Designing a minibinder against a Salinibacter ruber antitoxin

The chemical problem at this site is to cover nonpolar side chains while accommodating the charged residues and exposed backbone among them, since a polar group stripped of water needs a new partner. The surface, part helix and part loop, belongs to the antitoxin component (TIGR02293 family) of a Salinibacter ruber toxin-antitoxin system.

The target sequence is: MSQNVMAVPTQRSTETISLPSYLPASEEPATETVEAIREGLPAEVLGWLKERLGLTAEELAGVIHISRRTMSRRKKEGRLKPDESERAVRLIRLYRRAAEVLGGPEEATGWLREKNFALGGETPLQFADTEPGARRVERLLGQIEHGIPT

The starting minibinder, 77 residues long, is: SLSREEMRQLLAAYEAGDKEGIKEIFFRSAGSRQEQEAAHFHFTVFLVHARRLREEAAGEDNLSEEEILDRLQRLFQ

Modelled complex:
Amino acid sequence: MSQNVMAVPTQRSTETISLPSYLPASEEPATETVEAIREGLPAEVLGWLKERLGLTAEELAGVIHISRRTMSRRKKEGRLKPDESERAVRLIRLYRRAAEVLGGPEEATGWLREKNFALGGETPLQFADTEPGARRVERLLGQIEHGIPT
Amino acid sequence: SLSREEMRQLLAAYEAGDKEGIKEIFFRSAGSRQEQEAAHFHFTVFLVHARRLREEAAGEDNLSEEEILDRLQRLFQ
């Protein structure tokens, strides 16, 4: 067998992204997601996002609108504030959706970080720092998924 | 829009793992920057759907090459 598990080139090996246990796995937010946001996500989600998306601390700070100094404070406190948590969940939702549409985590991170003419030359990641921008990125992923809409 | 022969070339390149050949076909007529960005979008759409259709053809449905070409061509009409 010339193919190996790490390459898995012959099949769609990962249908879902591995998420931290404290995050909902569902695409549709449940009551638990709303409550988790209101309570504040564990600050560990910041490290998870940096690792998964290949972000510097400055890039993550820009997308979720939190200064680097505040990020350090949240790590010591152990939890994000509700608004910070909502922006983190939004970024996770986009990452999950991109991986679903594009065929995996690596494809998602590549696409999210690449400049895109449909987004005025910004990357999808940069565009996702606001709710309207995030919705536009989701719409673009839908256009890709269904082809060019008629 | 892509001809049937161009789509057949794209599918053959995909099966051969020739990603650069696929890219060249989408970009060959893209002169302006705007056309190059549109070509990139269409290239992305092709890769996603070729992968999905190949997975479907490997399953219980056993899609023929002509059915795959039909579905891909409808995507770009």

Nothing here has been measured; the structures and binding outcomes are all predictions. Each variant is made from, and compared with, the best design so far, which I call the reference.

The starting binder docks mainly through helix 3. Its F41, T44, V45 and V48 gather around target I144, while its Q34 and E37 lie against target F117. Binder H49 hydrogen-bonds to the backbone of target I144 and E145.

For F41N, R51Y and R52Y together, the takeaway is that predicted binding deteriorates sharply. In the reference, binder F41 rests on target L140, Q143, I144 and I148, R51 grazes target G103 and E107, and R52 forms a salt bridge with target E145. The variant has no reliable docked position. A small amide is probably a poor substitute for a ring on that greasy patch, though the tyrosines may share the blame.

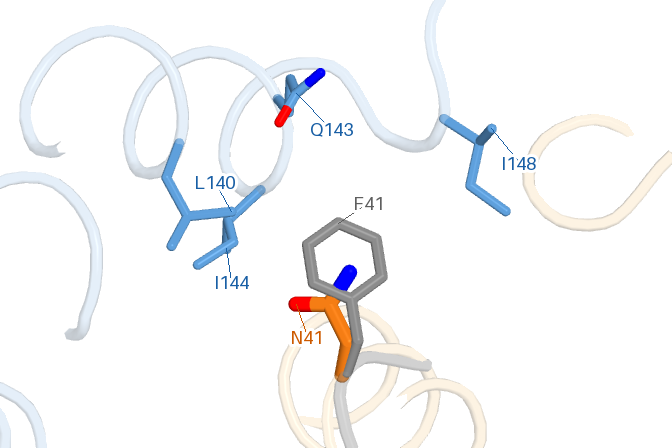
F41N laid onto the reference pose, with the old side chain gray, the new one orange, and target L140, Q143, I144 and I148 blue. These views use one predicted model apiece and draw its polar contacts as dashes; some don't hold up in repeat predictions, and the text doesn't count them.

The A16R, H40Q, R52L variant is predicted to engage the target more strongly, and it becomes the reference. Binder H40 hydrogen-bonds to target E114, whereas Q40 bonds to the backbone of target K115 and F117 and lies against N116 and F117. The binder shifts, bringing its Q36, E37 and V45 onto target F117, A118 and G147, respectively. L52 gives up the salt bridge, and position 16 has no lasting contact either way. I suspect the glutamine's fit to the loop, but it is not tested alone.

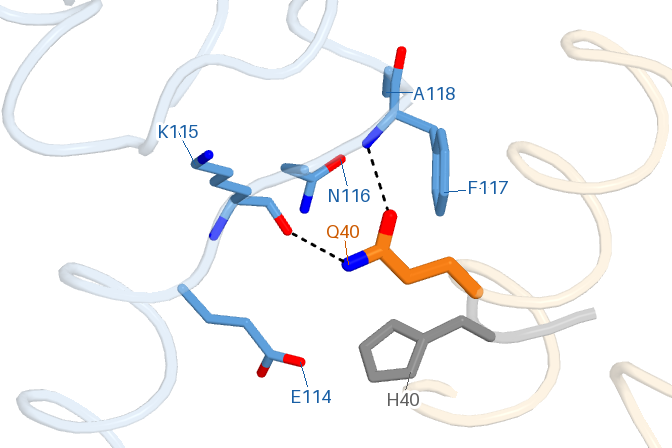
H40Q beside target E114, K115, N116, F117 and A118.

The Q40L, R51K, E55Q variant is expected to bind far worse, and it cannot be placed with confidence. Leucine cannot make Q40's hydrogen bonds to the loop. Binder R51 by now bonds to the backbone of target V101 and leans on G103, an arrangement lysine may not reproduce despite its charge. Binder E55 has no stable partner, so the other two mutations are the likelier causes.

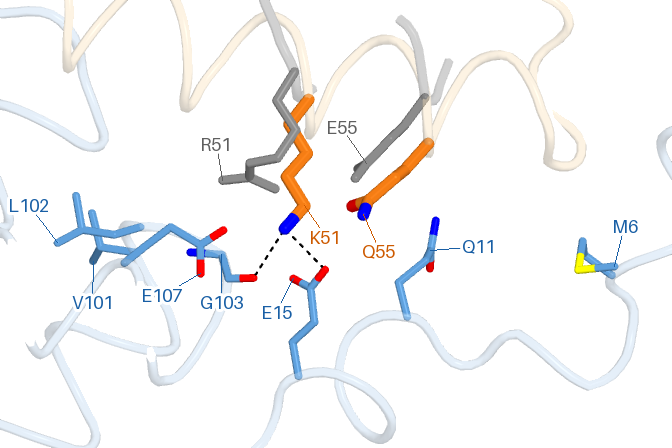
R51K and E55Q, with target residues including V101, L102, G103 and E107.

With I22V and L53A, predicted binding improves, and both mutations are carried forward. They trim nonpolar side chains in binder helices 2 and 3, and neither position holds onto the target before or after. The helices may pack together differently, but the contacts do not explain the gain.

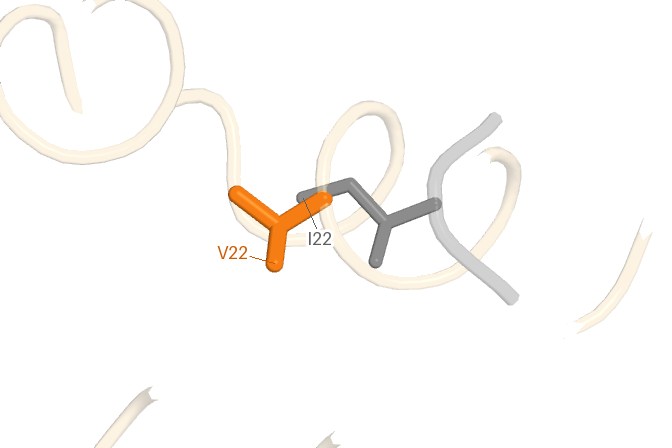
I22V, with no target residue near enough to draw.

The E37A, D61E variant engages the target about as strongly as the reference in the prediction, and is not kept. Binder E37 touches target F117 and A118 and hydrogen-bonds to T150; alanine retains only F117, in a shifted pose. Binder loop position 61 stays out of the interface. The glutamate's hydrogen bond seems dispensable, perhaps because water serves as well.

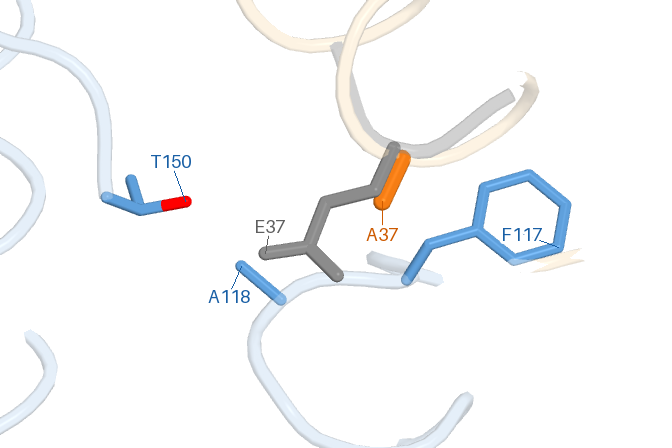
E37A near target F117, A118 and T150.

The F26L, E60P, E65R variant is computed to bind worse. These binder positions lie in helix 2, a loop and helix 4, and none makes a persistent target contact in either form. An effect on the binder's own fold is possible, but the interface offers no explanation.

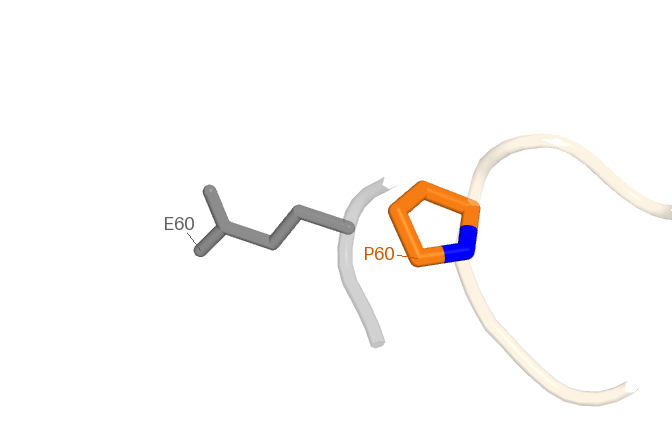
E60P, with no target residue within drawing range.

For E20A, K23R and E60P, predicted binding holds steady and the reference stands. Binder K23, in helix 2, only brushes target E114, and arginine loses even that; the other two positions remain unengaged. Since E60P is tolerated here, F26L or E65R more likely accounts for the previous loss.

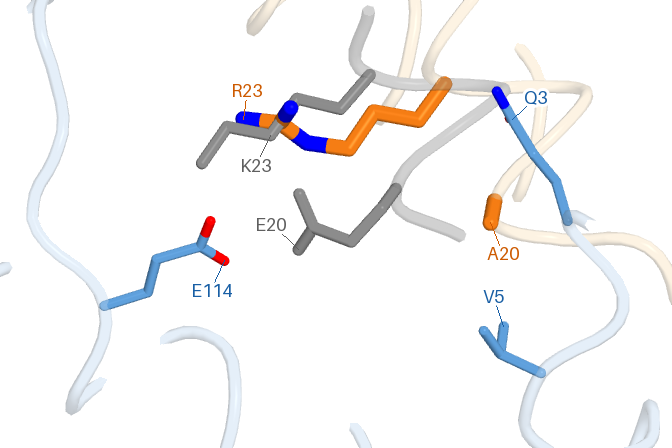
K23R and E20A, with target Q3, V5 and E114.

The F41V, R51N, D61Q variant is modelled as engaging the target far less strongly. Binder F41 spans target L140, Q143, I144 and I148 through T150, whereas valine reaches only I148. N51 loses the arginine's hold on target V101 and G103, and position 61 still contacts nothing. The binder moves and finds new contacts, including a backbone hydrogen bond from its L75 to target I148, but Q40's bonds to the loop break. Being nonpolar is apparently not enough at position 41, although R51N confounds that reading.

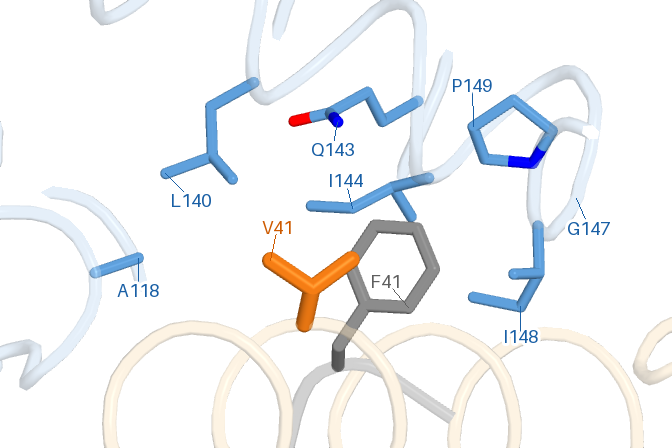
F41V among target residues including L140, Q143, I144 and I148.

The F41Y, L75Y variant is expected to bind far worse. Y41 keeps target Q143 and I144 and hydrogen-bonds to the Q143 backbone, but loses the rest of the patch. In binder helix 4, Y75 settles on target P149, where leucine only skims G147. The pose shifts, again costing Q40 its backbone bonds. Satisfying the new hydroxyl at 41 may pull the ring from its seat, though the bulkier residue at 75 could also move the binder.

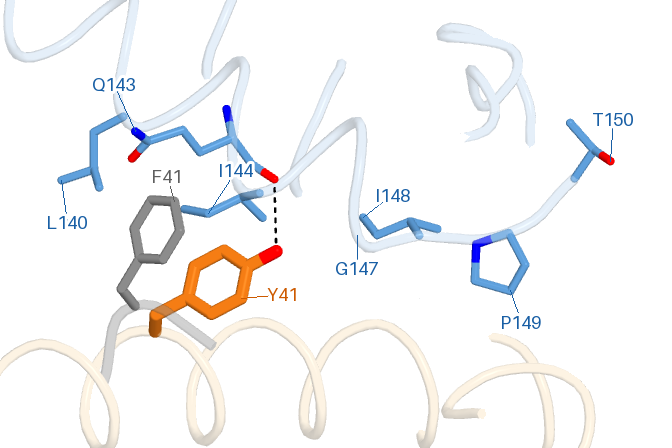
F41Y with target L140, Q143, I144 and G147 through T150.

The takeaway for E37W, E55L and E60M is a large drop in predicted binding. W37 keeps target F117 but loses A118 and T150. Binder position 55 only grazes the target's N-terminal stretch either way, and 60 stays clear. As the binder shifts, its Q40 comes off the target F117 it was resting against, and R51 loses its bond to target V101. The indole may be too bulky to sit beside this loop without displacing the helix.

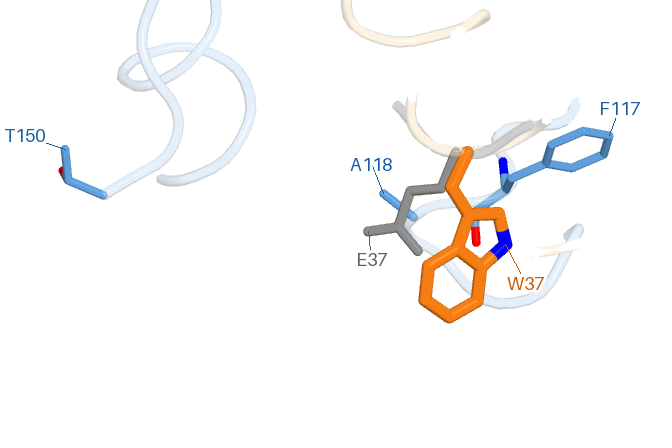
E37W beside target F117, A118 and T150.

The E37I, E55A variant is predicted to engage the target less strongly than the reference. I37 preserves packing on target F117 and A118 without the T150 hydrogen bond, and A55 just brushes target R12. Binder F27 reaches target F117 in the shifted pose, but R51's bond to target V101 is again lost. Since alanine is tolerated at 37, nonpolar bulk may be the trouble, although both this variant and the previous one also remove E55.

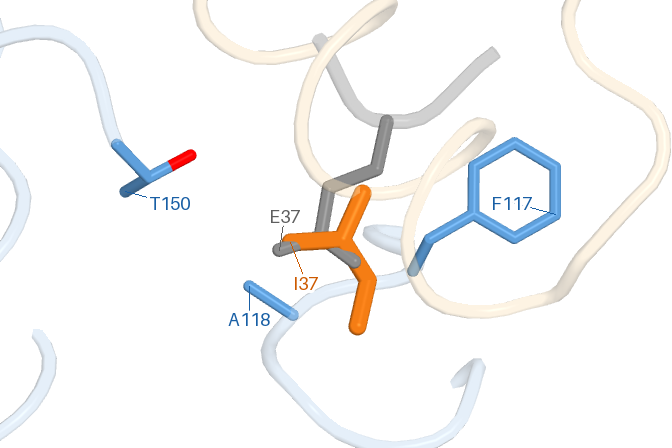
E37I beside target F117, A118 and T150.

The G17M, Q40I, F41D variant is computed to bind far worse, with no dependable pose. Isoleucine cannot replace Q40's bonds to the target backbone, and aspartate would bring a charge against target L140 and I144, where shedding its water should be costly. Either could suffice. Binder G17 is a loop residue without a regular target partner.

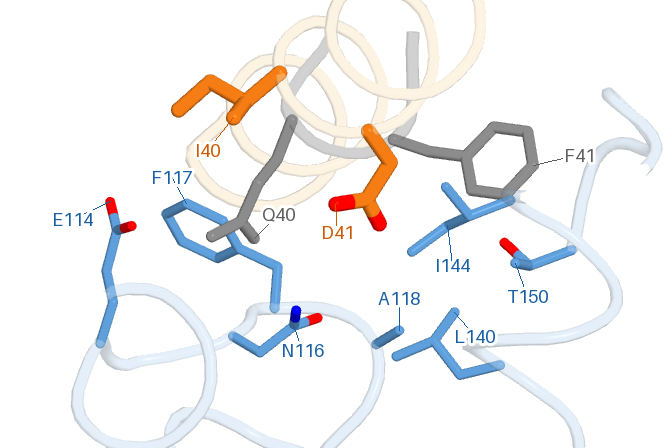
F41D and Q40I laid onto the reference pose, with target residues including N116, F117, L140 and I144.

With K23E, R33N and Q36M, predicted binding is about unchanged, so the reference stays. M36 lies on target F117 as the glutamine does, suggesting that this contact needs no amide. The binder gives up only glancing touches, from position 23 to target E114 and from 33 to target G120.

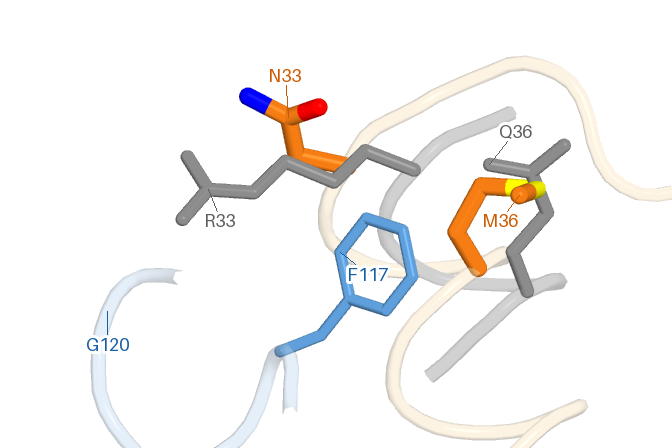
Q36M and R33N near target F117 and G120.

The E37A, T44D, S64T variant is predicted to engage the target more strongly, and it becomes the reference. D44 keeps the threonine's packing on target I144 and adds a hydrogen bond to target W111, whose indole NH is a natural donor for a carboxylate. A37 now scarcely reaches target F117 and A118, and binder loop position 64 remains out of contact. The pose adjusts, bringing binder F27 onto target F117 and costing Q40 its bond to target K115. Given that E37A looked neutral earlier, T44D is the likeliest contributor, though it is not isolated.

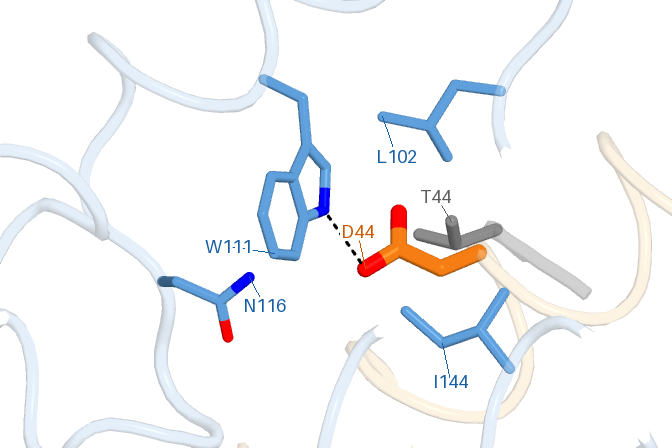
T44D with target L102, W111, N116 and I144.

The Q40Y, F41N, H49W variant is expected to bind far worse, and no convincing complex emerges. It alters Q40's fit against target N116 and F117, removes the F41 ring from its patch, and replaces the histidine that bonds to the backbone of target I144 and E145. The result matches the other F41 replacements, but the individual costs cannot be separated.

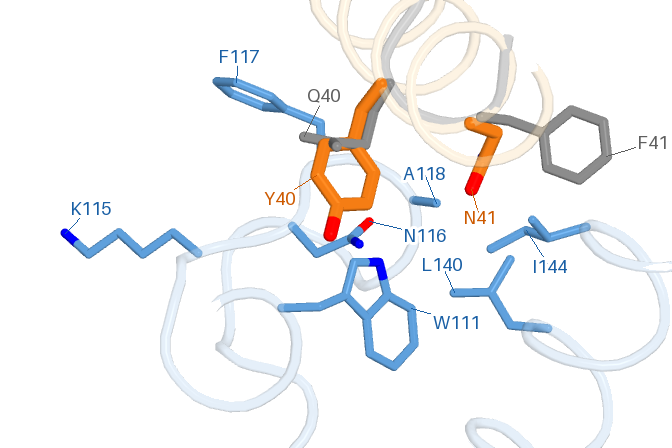
F41N and Q40Y laid onto the reference pose, with target residues including W111, N116, F117, L140 and I144.

For A37E, A53L and T64S, which all restore starting residues, predicted binding deteriorates. E37 regains packing on target A118, and the shifted binder adds a hydrogen bond from D44 to target N116, while positions 53 and 64 stay off the target. Those contacts do not explain the loss, although a preference for alanine at 53 would fit the earlier gain with I22V and L53A.

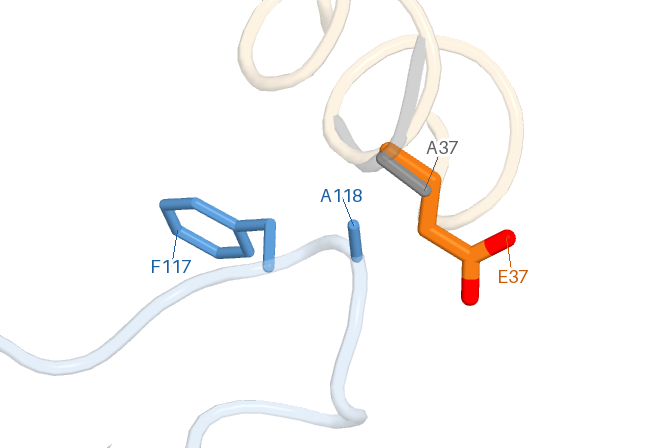
A37E near target F117 and A118, with the reference binder laid onto the new pose.

The best design overall is therefore the E37A, T44D, S64T variant, which also inherits A16R, I22V, H40Q, R52L and L53A. It is predicted to bind far better than the starting design, with a confidently modelled interface.

Its sequence is: SLSREEMRQLLAAYERGDKEGVKEIFFRSAGSRQEQAAAQFHFDVFLVHARLAREEAAGEDNLTEEEILDRLQRLFQ

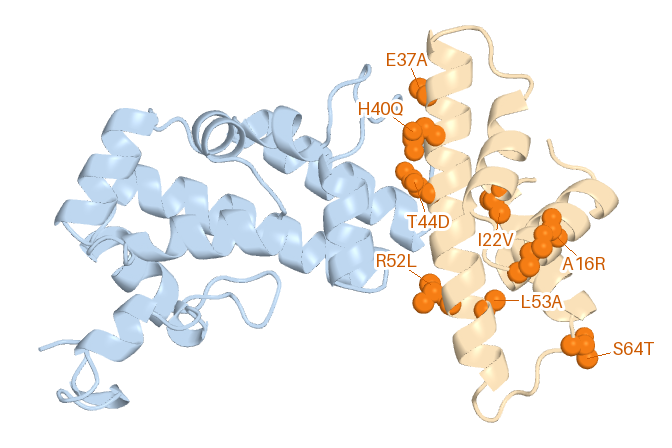
The final complex, with the target pale blue, the binder pale orange, and side chains that differ from the start as orange spheres.

The predictions favor a binder helix with phenylalanine at 41, covering target L140, Q143, I144, I148 and P149, and with V45 and V48 continuing the nonpolar surface around target I144. Around that core they favor polar side chains with specific partners: glutamine at 40 against target N116 and F117, aspartate at 44 for target W111, and H49 and R51 for exposed target backbone. Binder F27 and Q36 add packing on target F117, and methionine appears acceptable at 36. The valines are never varied, so their case rests on the modelled structure alone.

Above all, the predictions argue against replacing F41, since every variant with a smaller, polar, charged or hydroxylated residue there fares far worse, albeit always alongside other mutations. With the same caveat, they disfavor hydrophobic or aromatic residues at 40, losing the arginine at 51, and pairing nonpolar bulk at 37 with the loss of E55.